The target is a DUF924 domain-containing protein from Alphaproteobacteria.

Target sequence: MQATPDTVLDFWFDPAHEPLWFVRDDTFDAAIEERFRSVFEAAARGDLDHWQATPRGALALVIVLDQFSRNLLRGDPATFAQDEKARAIADAALGGGDDERLETATERRFLYMPFMHSERLDDQARCVALFMARGEDQKSLESAIRHRDIIARFGRFPHRNAVLGRTSTPAEAEFLTEPGSSF

Starting minibinder sequence: MDEKDLEILVKLGKEAGIPKSKVSKFVDNPEYYATELIETAFKNSGDDGLEKKLKKLRKFFKELRKRLKK

The two are predicted to dock like this:
């Protein structure tokens, strides 16, 4: 079966999968591997860039590049390799008003997620602004503020240091012992 | 957006530190101008002032969104 934006979105937003979005679950990762590895590779190559022609297609492409990358590549530096492309797609979608055309706050949350995953402070401020100006979800706004505060404090996400082969500073190492330091 | 809507937004904007002259810019491009305000709030606010400023900004944007959907 050839994947479509709806194939991706129906899978990701299935209510059974919502509890699995932000945890490690080997069965969920294996399902994504089986169904969507080739979709991820095609998206990374640019073969699916035409999905950007619709708001749902842009959202699906962002999820493939920003979310499926994390399920498919856990523990590998390549996990983050598509983050810049996901941000560019999200940026273009926002320029066209696509977030206003999505039906739910949860869909908008994932369109904005590439900015939350950025180690650039200006992208972080943009994420906070998006949830404040266009989002409806207070928990997402609070999460965006927390992500931004980490980048403001350290210039990077300390929880990525091990995967990326980056040596933690003493301040980062202390932070990593705190609850909620890893995402 | 009617004159009463704009009057409400100007009032809430003033409470959030948004000049009257900038309120119309938020109608045209809310995301862009919100980013500038958030960056400024983070740079200029002390610990106690930041939470209050963000609450007022959230109220302004909530009302802006409501009135843009009319």
């Amino acid at each position: 079966m050839q994947a479509t934006p709806d194939t991706v979105l129906d899978f990701w937003f299935d209510p059974a999968h919502e509890p699995l979005w932000f945890v490690r679950d080997d069965t969920f990762d294996a399902a994504i591997e089986e169904r969507f590895r080739s979709v991820f590779e095609a998206a990374a190559r640019g073969d699916l860039d035409h999905w950007q022609a619709t708001p749902r297609g842009a959202l699906a492409l962002v999820i493939v590049l920003d979310q499926f990358s994390r399920n498919l590549l856990r523990g590998d530096p390549a996990t983050f390799a598509q983050d810049e492309k996901a941000r560019a797609i999200a940026d273009a979608a926002l320029g066209g008003g696509d977030d206003e055309r999505l039906e739910t706050a949860t869909e908008r949350r994932f369109l904005y997620m590439p900015f939350m995953h950025s180690e650039r402070l200006d992208d972080q401020a943009r994420c906070v602004a998006l949830f404040m100006a266009r989002g409806e979800d207070q928990k997402s706004l609070e999460s965006a503020i927390r992500h931004r505060d980490i980048i403001a404090r350290f210039g990077r996400f300390p929880h990525r240091n091990a995967v990326l082969g980056r040596t933690s500073t003493p301040a980062e190492a202390e932070f990593l012992t705190e609850p909620g330091s890893s995402f | 957006m009617d004159e009463k809507d704009l009057e409400i937004l100007v009032k809430l904007g003033k409470e959030a530190g948004i000049p009257k002259s900038k309120v119309s810019k938020f109608v045209d491009n809310p995301e862009y101008y919100a980013t500038e305000l958030i960056e400024t709030a983070f740079k200029n606010s002390g610990d106690d002032g930041l939470e209050k400023k963000l609450k007022k900004l959230r109220k302004f944007f909530k009302e802006l969104r409501k009135r843009l959907k009319k």

All structures and outcomes described here are model predictions, and none comes from an experiment.

## Candidate 1: P30G and T35V

With the swaps P30G and T35V in binder helix 3, the candidate ranks lower than the starting design. Originally, P30 grazes target A133 and T35 rests against target R126. The variant has no reliable pose, so its contacts are unknown, and neither swap can be singled out. The starting design remains the template, the best design so far and the basis for further swaps.

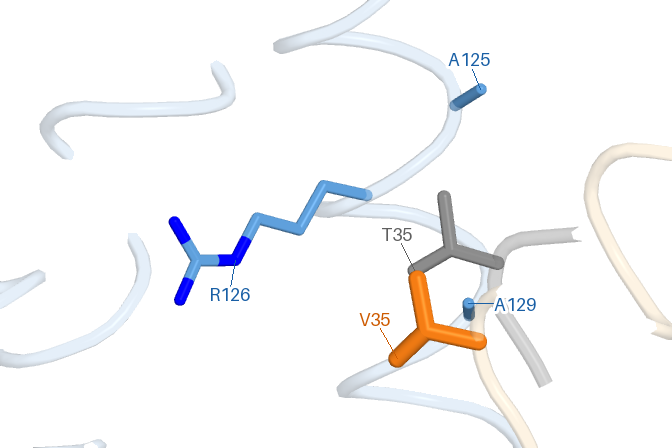
T35V near target A125, R126 and A129, with the old side chain in gray, the new one in orange and target residues in blue. Only one of the repeated predictions is pictured each time, with dashes for its possible hydrogen bonds; the text counts only contacts that most of the models share.

## Candidate 2: L57F

Predicted binding is improved by L57F in binder helix 4. The leucine only just reaches target M132, whereas phenylalanine packs against it, and binder R65 gains a hydrogen bond to the backbone of target A133. Aromatic rings pair well with methionine's polarizable sulfur, which may explain the benefit. L57F enters the template.

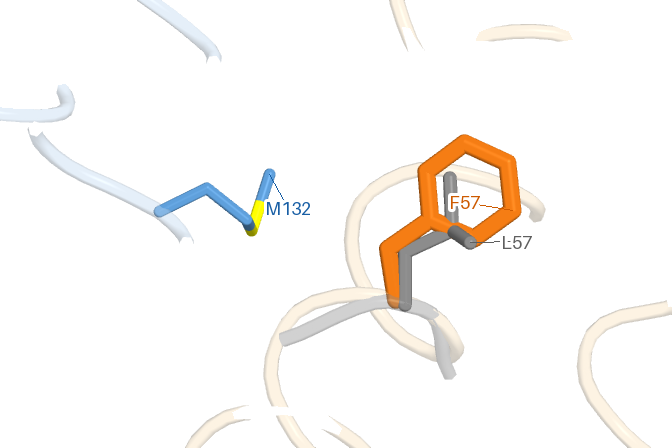
L57F beside target M132.

## Candidate 3: P30V and E31D

The combination of P30V and E31D strongly underperforms the template in silico. Beforehand, binder P30 lightly contacts target A133 and binder E31 lies against target L130; afterward, the binder cannot be placed with confidence. Aspartate's shorter reach or the loss of proline's backbone constraint could be responsible. Neither swap is kept.

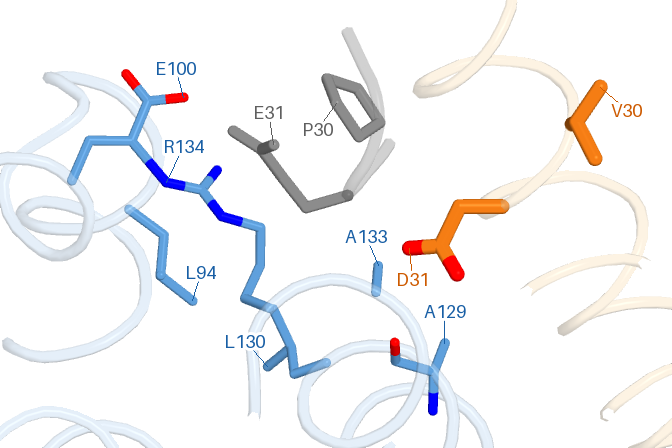
P30V and E31D overlaid on the template's pose, with target L94, E100, A129, L130, A133 and R134.

## Candidate 4: E31T and R65L

Predicted affinity falls when E31T is paired with R65L. In the template, E31 contacts target L130, while R65 packs against target A133 and R134 and hydrogen-bonds to the target backbone at M132, A133 and G135. A leucine side chain cannot donate those bonds, and threonine is shorter than glutamate. Either could matter, but the new pose is uncertain. The template stands.

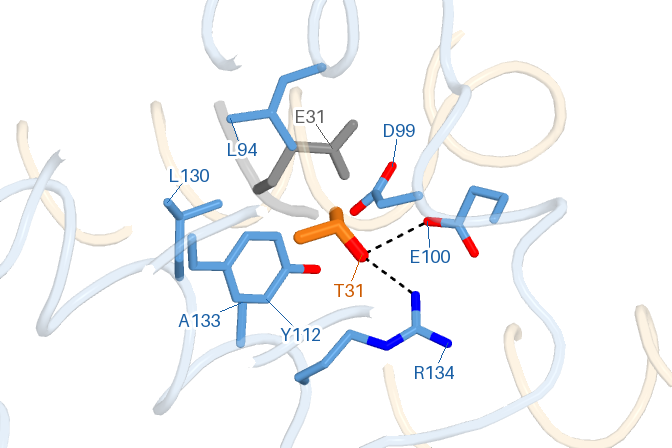
E31T among target residues including L94, D99, L130 and R134.

## Candidate 5: R58N and R65F

Carrying R58N and R65F in helix 4, this candidate is far inferior by the score and is set aside. Template R58 lies against target M132 and Q138 and hydrogen-bonds to the latter, while R65 bonds to the target backbone. No dependable pose emerges for the variant. Replacing both long hydrogen-bond donors plausibly loosens helix 4, though the cost cannot be divided between them.

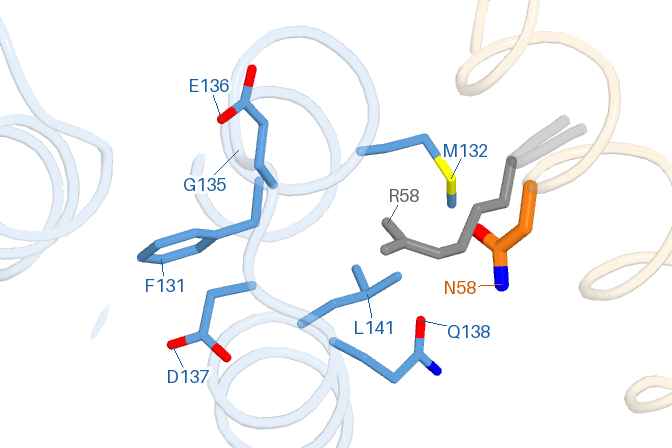
R58N superimposed on the template's pose, near target M132, Q138 and L141.

## Candidate 6: I38M and E39V

Together, I38M and E39V greatly reduce predicted binding. Binder I38 sits on a nonpolar patch formed by target A125, V128 and A129, and binder E39 also meets A125. The variant's placement is unresolved. The longer methionine may fit this patch poorly, or valine may weaken helix 3, since it favors helices less than glutamate does. Both swaps are dropped.

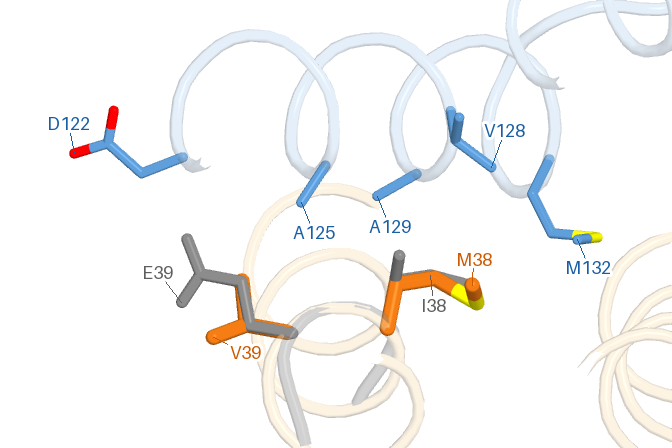
I38M and E39V laid onto the template's pose, with target D122, A125, V128, A129 and M132.

## Candidate 7: A34V

A34V ranks far lower than the template and is not retained. The binder's alanine makes only glancing contact with target A129 and A133, and with valine no convincing complex is predicted. One interpretation is that helix 3 passes too close to the target here to accommodate a branched side chain.

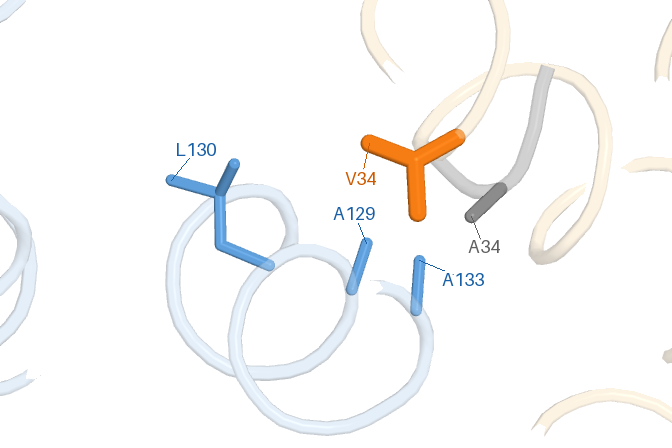
A34V overlaid on the template's pose, facing target A129, L130 and A133.

## Candidate 8: R58F

With R58F, predicted affinity rises sharply. Phenylalanine gives up arginine's hydrogen bond to target Q138 but still packs against M132 and Q138, and it adds target G135, E136 and L141. The ring probably covers this partly nonpolar junction of loop and helices better than a flexible, charged chain does.

Elsewhere, binder A34 settles against target A133. Binder R65 gains a salt bridge with target E100, although it loses its bond to the target G135 backbone and approaches the like charge of target R134. The template now carries L57F and R58F.

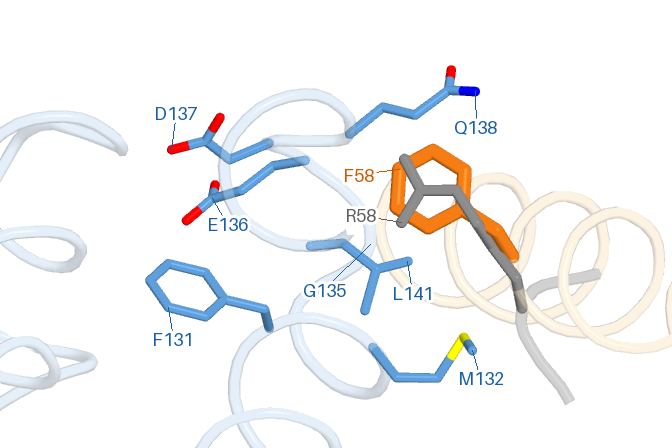
R58F with target residues including M132, G135, E136, Q138 and L141.

## Candidate 9: E31R

The E31R candidate underperforms in silico by a wide margin. Glutamate rests against target L130, whereas arginine hydrogen-bonds to the backbone of target L94 and meets target D99 in a salt bridge. These contacts look favorable and do not readily explain the result, though leaving L130 may contribute. The template keeps E31.

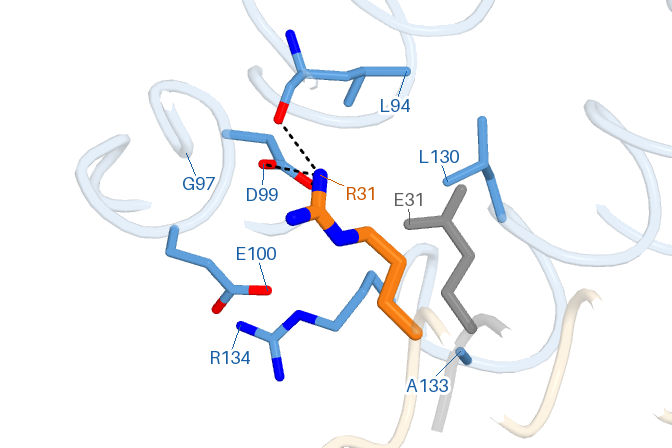
E31R near target L94, D99, E100, L130 and R134.

## Candidate 10: F57I

Predicted binding is much reduced by F57I, so the template retains F57. Both side chains pack against target M132, and the contacts alone do not account for the difference. Because phenylalanine also outranks leucine here, the methionine seems to favor a broad aromatic face over a smaller aliphatic group.

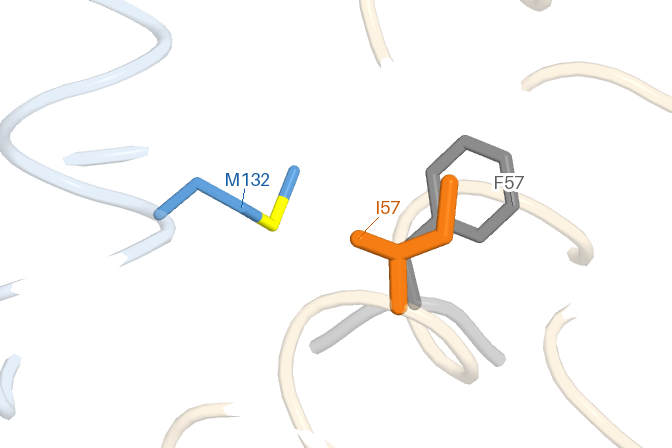
F57I next to target M132.

## Candidate 11: I38E and R65K

Swapping in I38E and R65K makes predicted affinity fall steeply. Template I38 covers target V128, A129 and M132, while R65 pairs with target E100 and lies along target R134. The variant lacks a trustworthy pose. Burying glutamate on a nonpolar patch is probably costly, and lysine preserves arginine's charge but not its flat hydrogen-bonding group. The two effects are not separated, and neither swap is carried forward.

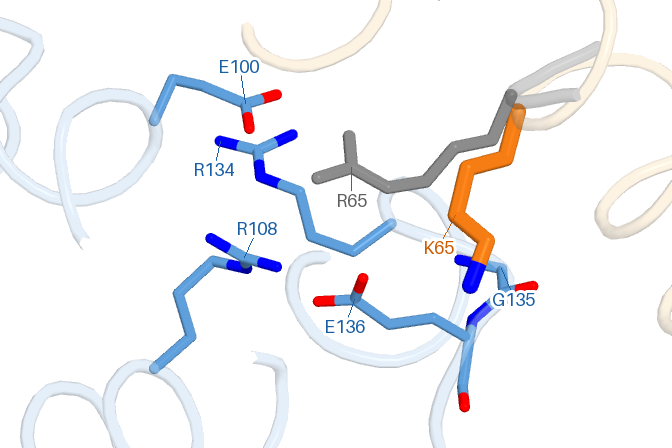
R65K placed on the template's pose, with target E100, R108, R134, G135 and E136.

## Candidate 12: T35V

On its own, T35V is markedly inferior to the template by the score. Threonine skims target A129, and valine packs more fully against it. Binder E31 and K69 gain salt bridges with target R126 and E136, respectively, and binder R65 no longer sits close to the charge of target R134. However, binder A34 loses its packing against target A133, as does binder F58 against target G135. Those losses may outweigh the salt bridges, which often contribute little when exposed to water. T35 stays.

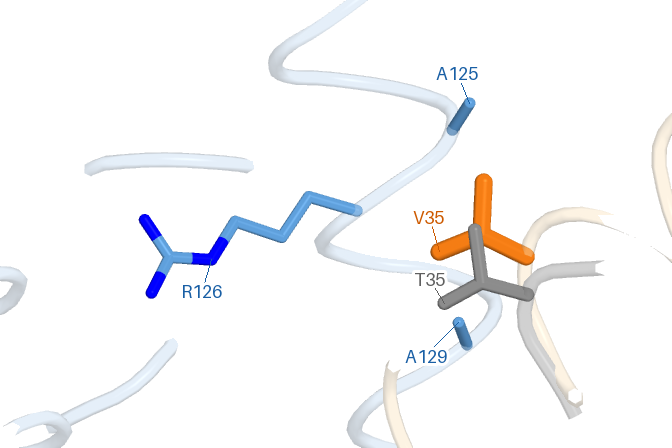
T35V alongside target A125, R126 and A129.

## Candidate 13: E31P

E31P ranks much lower and leaves the template as it is. The swap removes the glutamate that contacts target L130, and the resulting binding arrangement is uncertain. Proline has no backbone amide hydrogen and, placed directly after binder P30, may distort this part of helix 3.

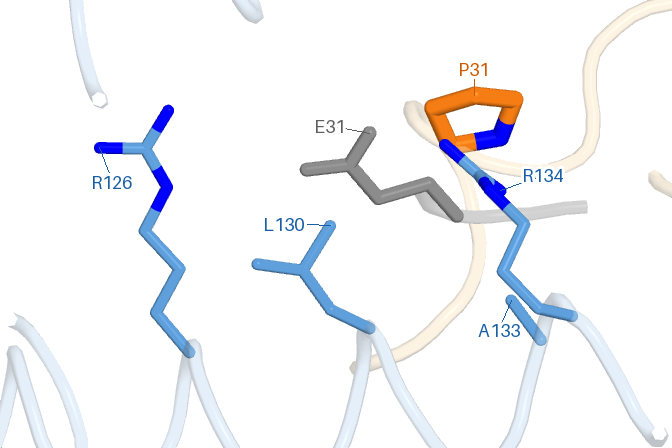
E31P superimposed on the template's pose, near target R126, L130, A133 and R134.

## Candidate 14: E31R and I38V

Combining E31R with I38V gives a candidate that outperforms the template in silico. Like isoleucine, binder V38 covers target V128, A129 and M132. Binder R31 packs against target L94, hydrogen-bonds to its backbone and forms a salt bridge with target D99, while preserving the L130 contact that glutamate makes.

Candidate 9 differs only in having I38, so valine is beneficial when R31 is present. The smaller side chain may let helix 3 settle where arginine can reach target D99 and L130 at once. I38V is not tested without R31. Both swaps join the template.

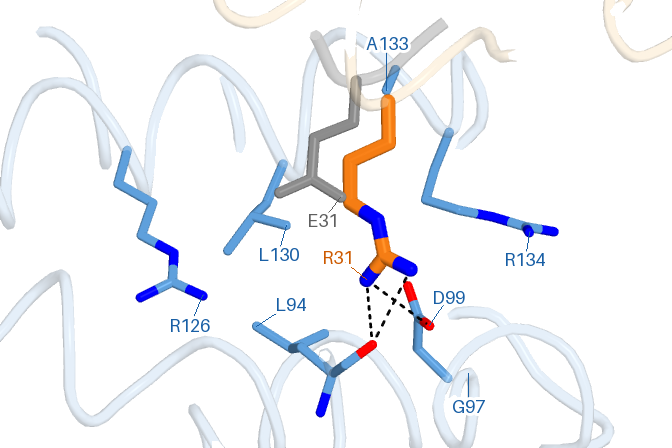
E31R with target residues including L94, D99, R126 and L130.

## Candidate 15: F61L

Predicted affinity falls substantially with F61L, and the swap is discarded. Leucine contacts target M132 and A133 just as phenylalanine does, but the pose shifts. Binder R31 loses target L130, and binder F58 and K62 both lose target G135. The larger ring may therefore act as a support that holds both helices in position.

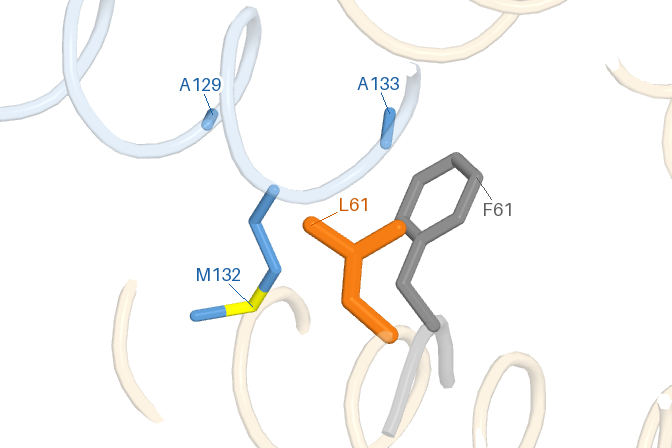
F61L with the template laid onto the new pose, beside target A129, M132 and A133.

## The final design

The best design overall is candidate 14, which carries E31R, I38V, L57F and R58F. It ranks far higher than the starting design, and its interface is predicted with confidence.

Final sequence: MDEKDLEILVKLGKEAGIPKSKVSKFVDNPRYYATELVETAFKNSGDDGLEKKLKKFFKFFKELRKRLKK

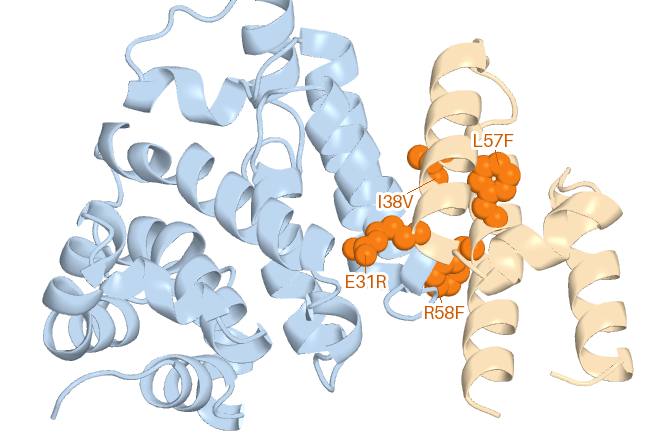
The final complex, with the target in pale blue, the binder in pale orange and side chains that differ from the start as orange spheres.

## What the target wants from a binder

The predictions favor nonpolar packing around target M132, supplied by binder V38, L54, F57 and F61. On helix 4, phenylalanine is preferred to leucine or isoleucine at position 57 and to leucine at 61. It is also preferred to arginine at 58, where it covers target G135, Q138 and L141.

On helix 3, the favored residues are a small alanine at 34 against target A133, threonine at 35, and a compact nonpolar side chain at 38. Binder F42, which like L54 is never varied, extends the packing to target A125, V128 and R148. Two binder arginines provide the polar contacts: R31 reaches target D99 and the L94 backbone, and R65 reaches target E100 and the A133 backbone.

The predictions disfavor valine at 34 or 35, proline at 31, and R31 without the accompanying V38. Replacing P30, E39 or R65, or placing methionine or glutamate at 38, also ranks lower, although that evidence comes only from paired swaps. Added salt bridges do not appear to help predicted binding when existing packing is lost in exchange.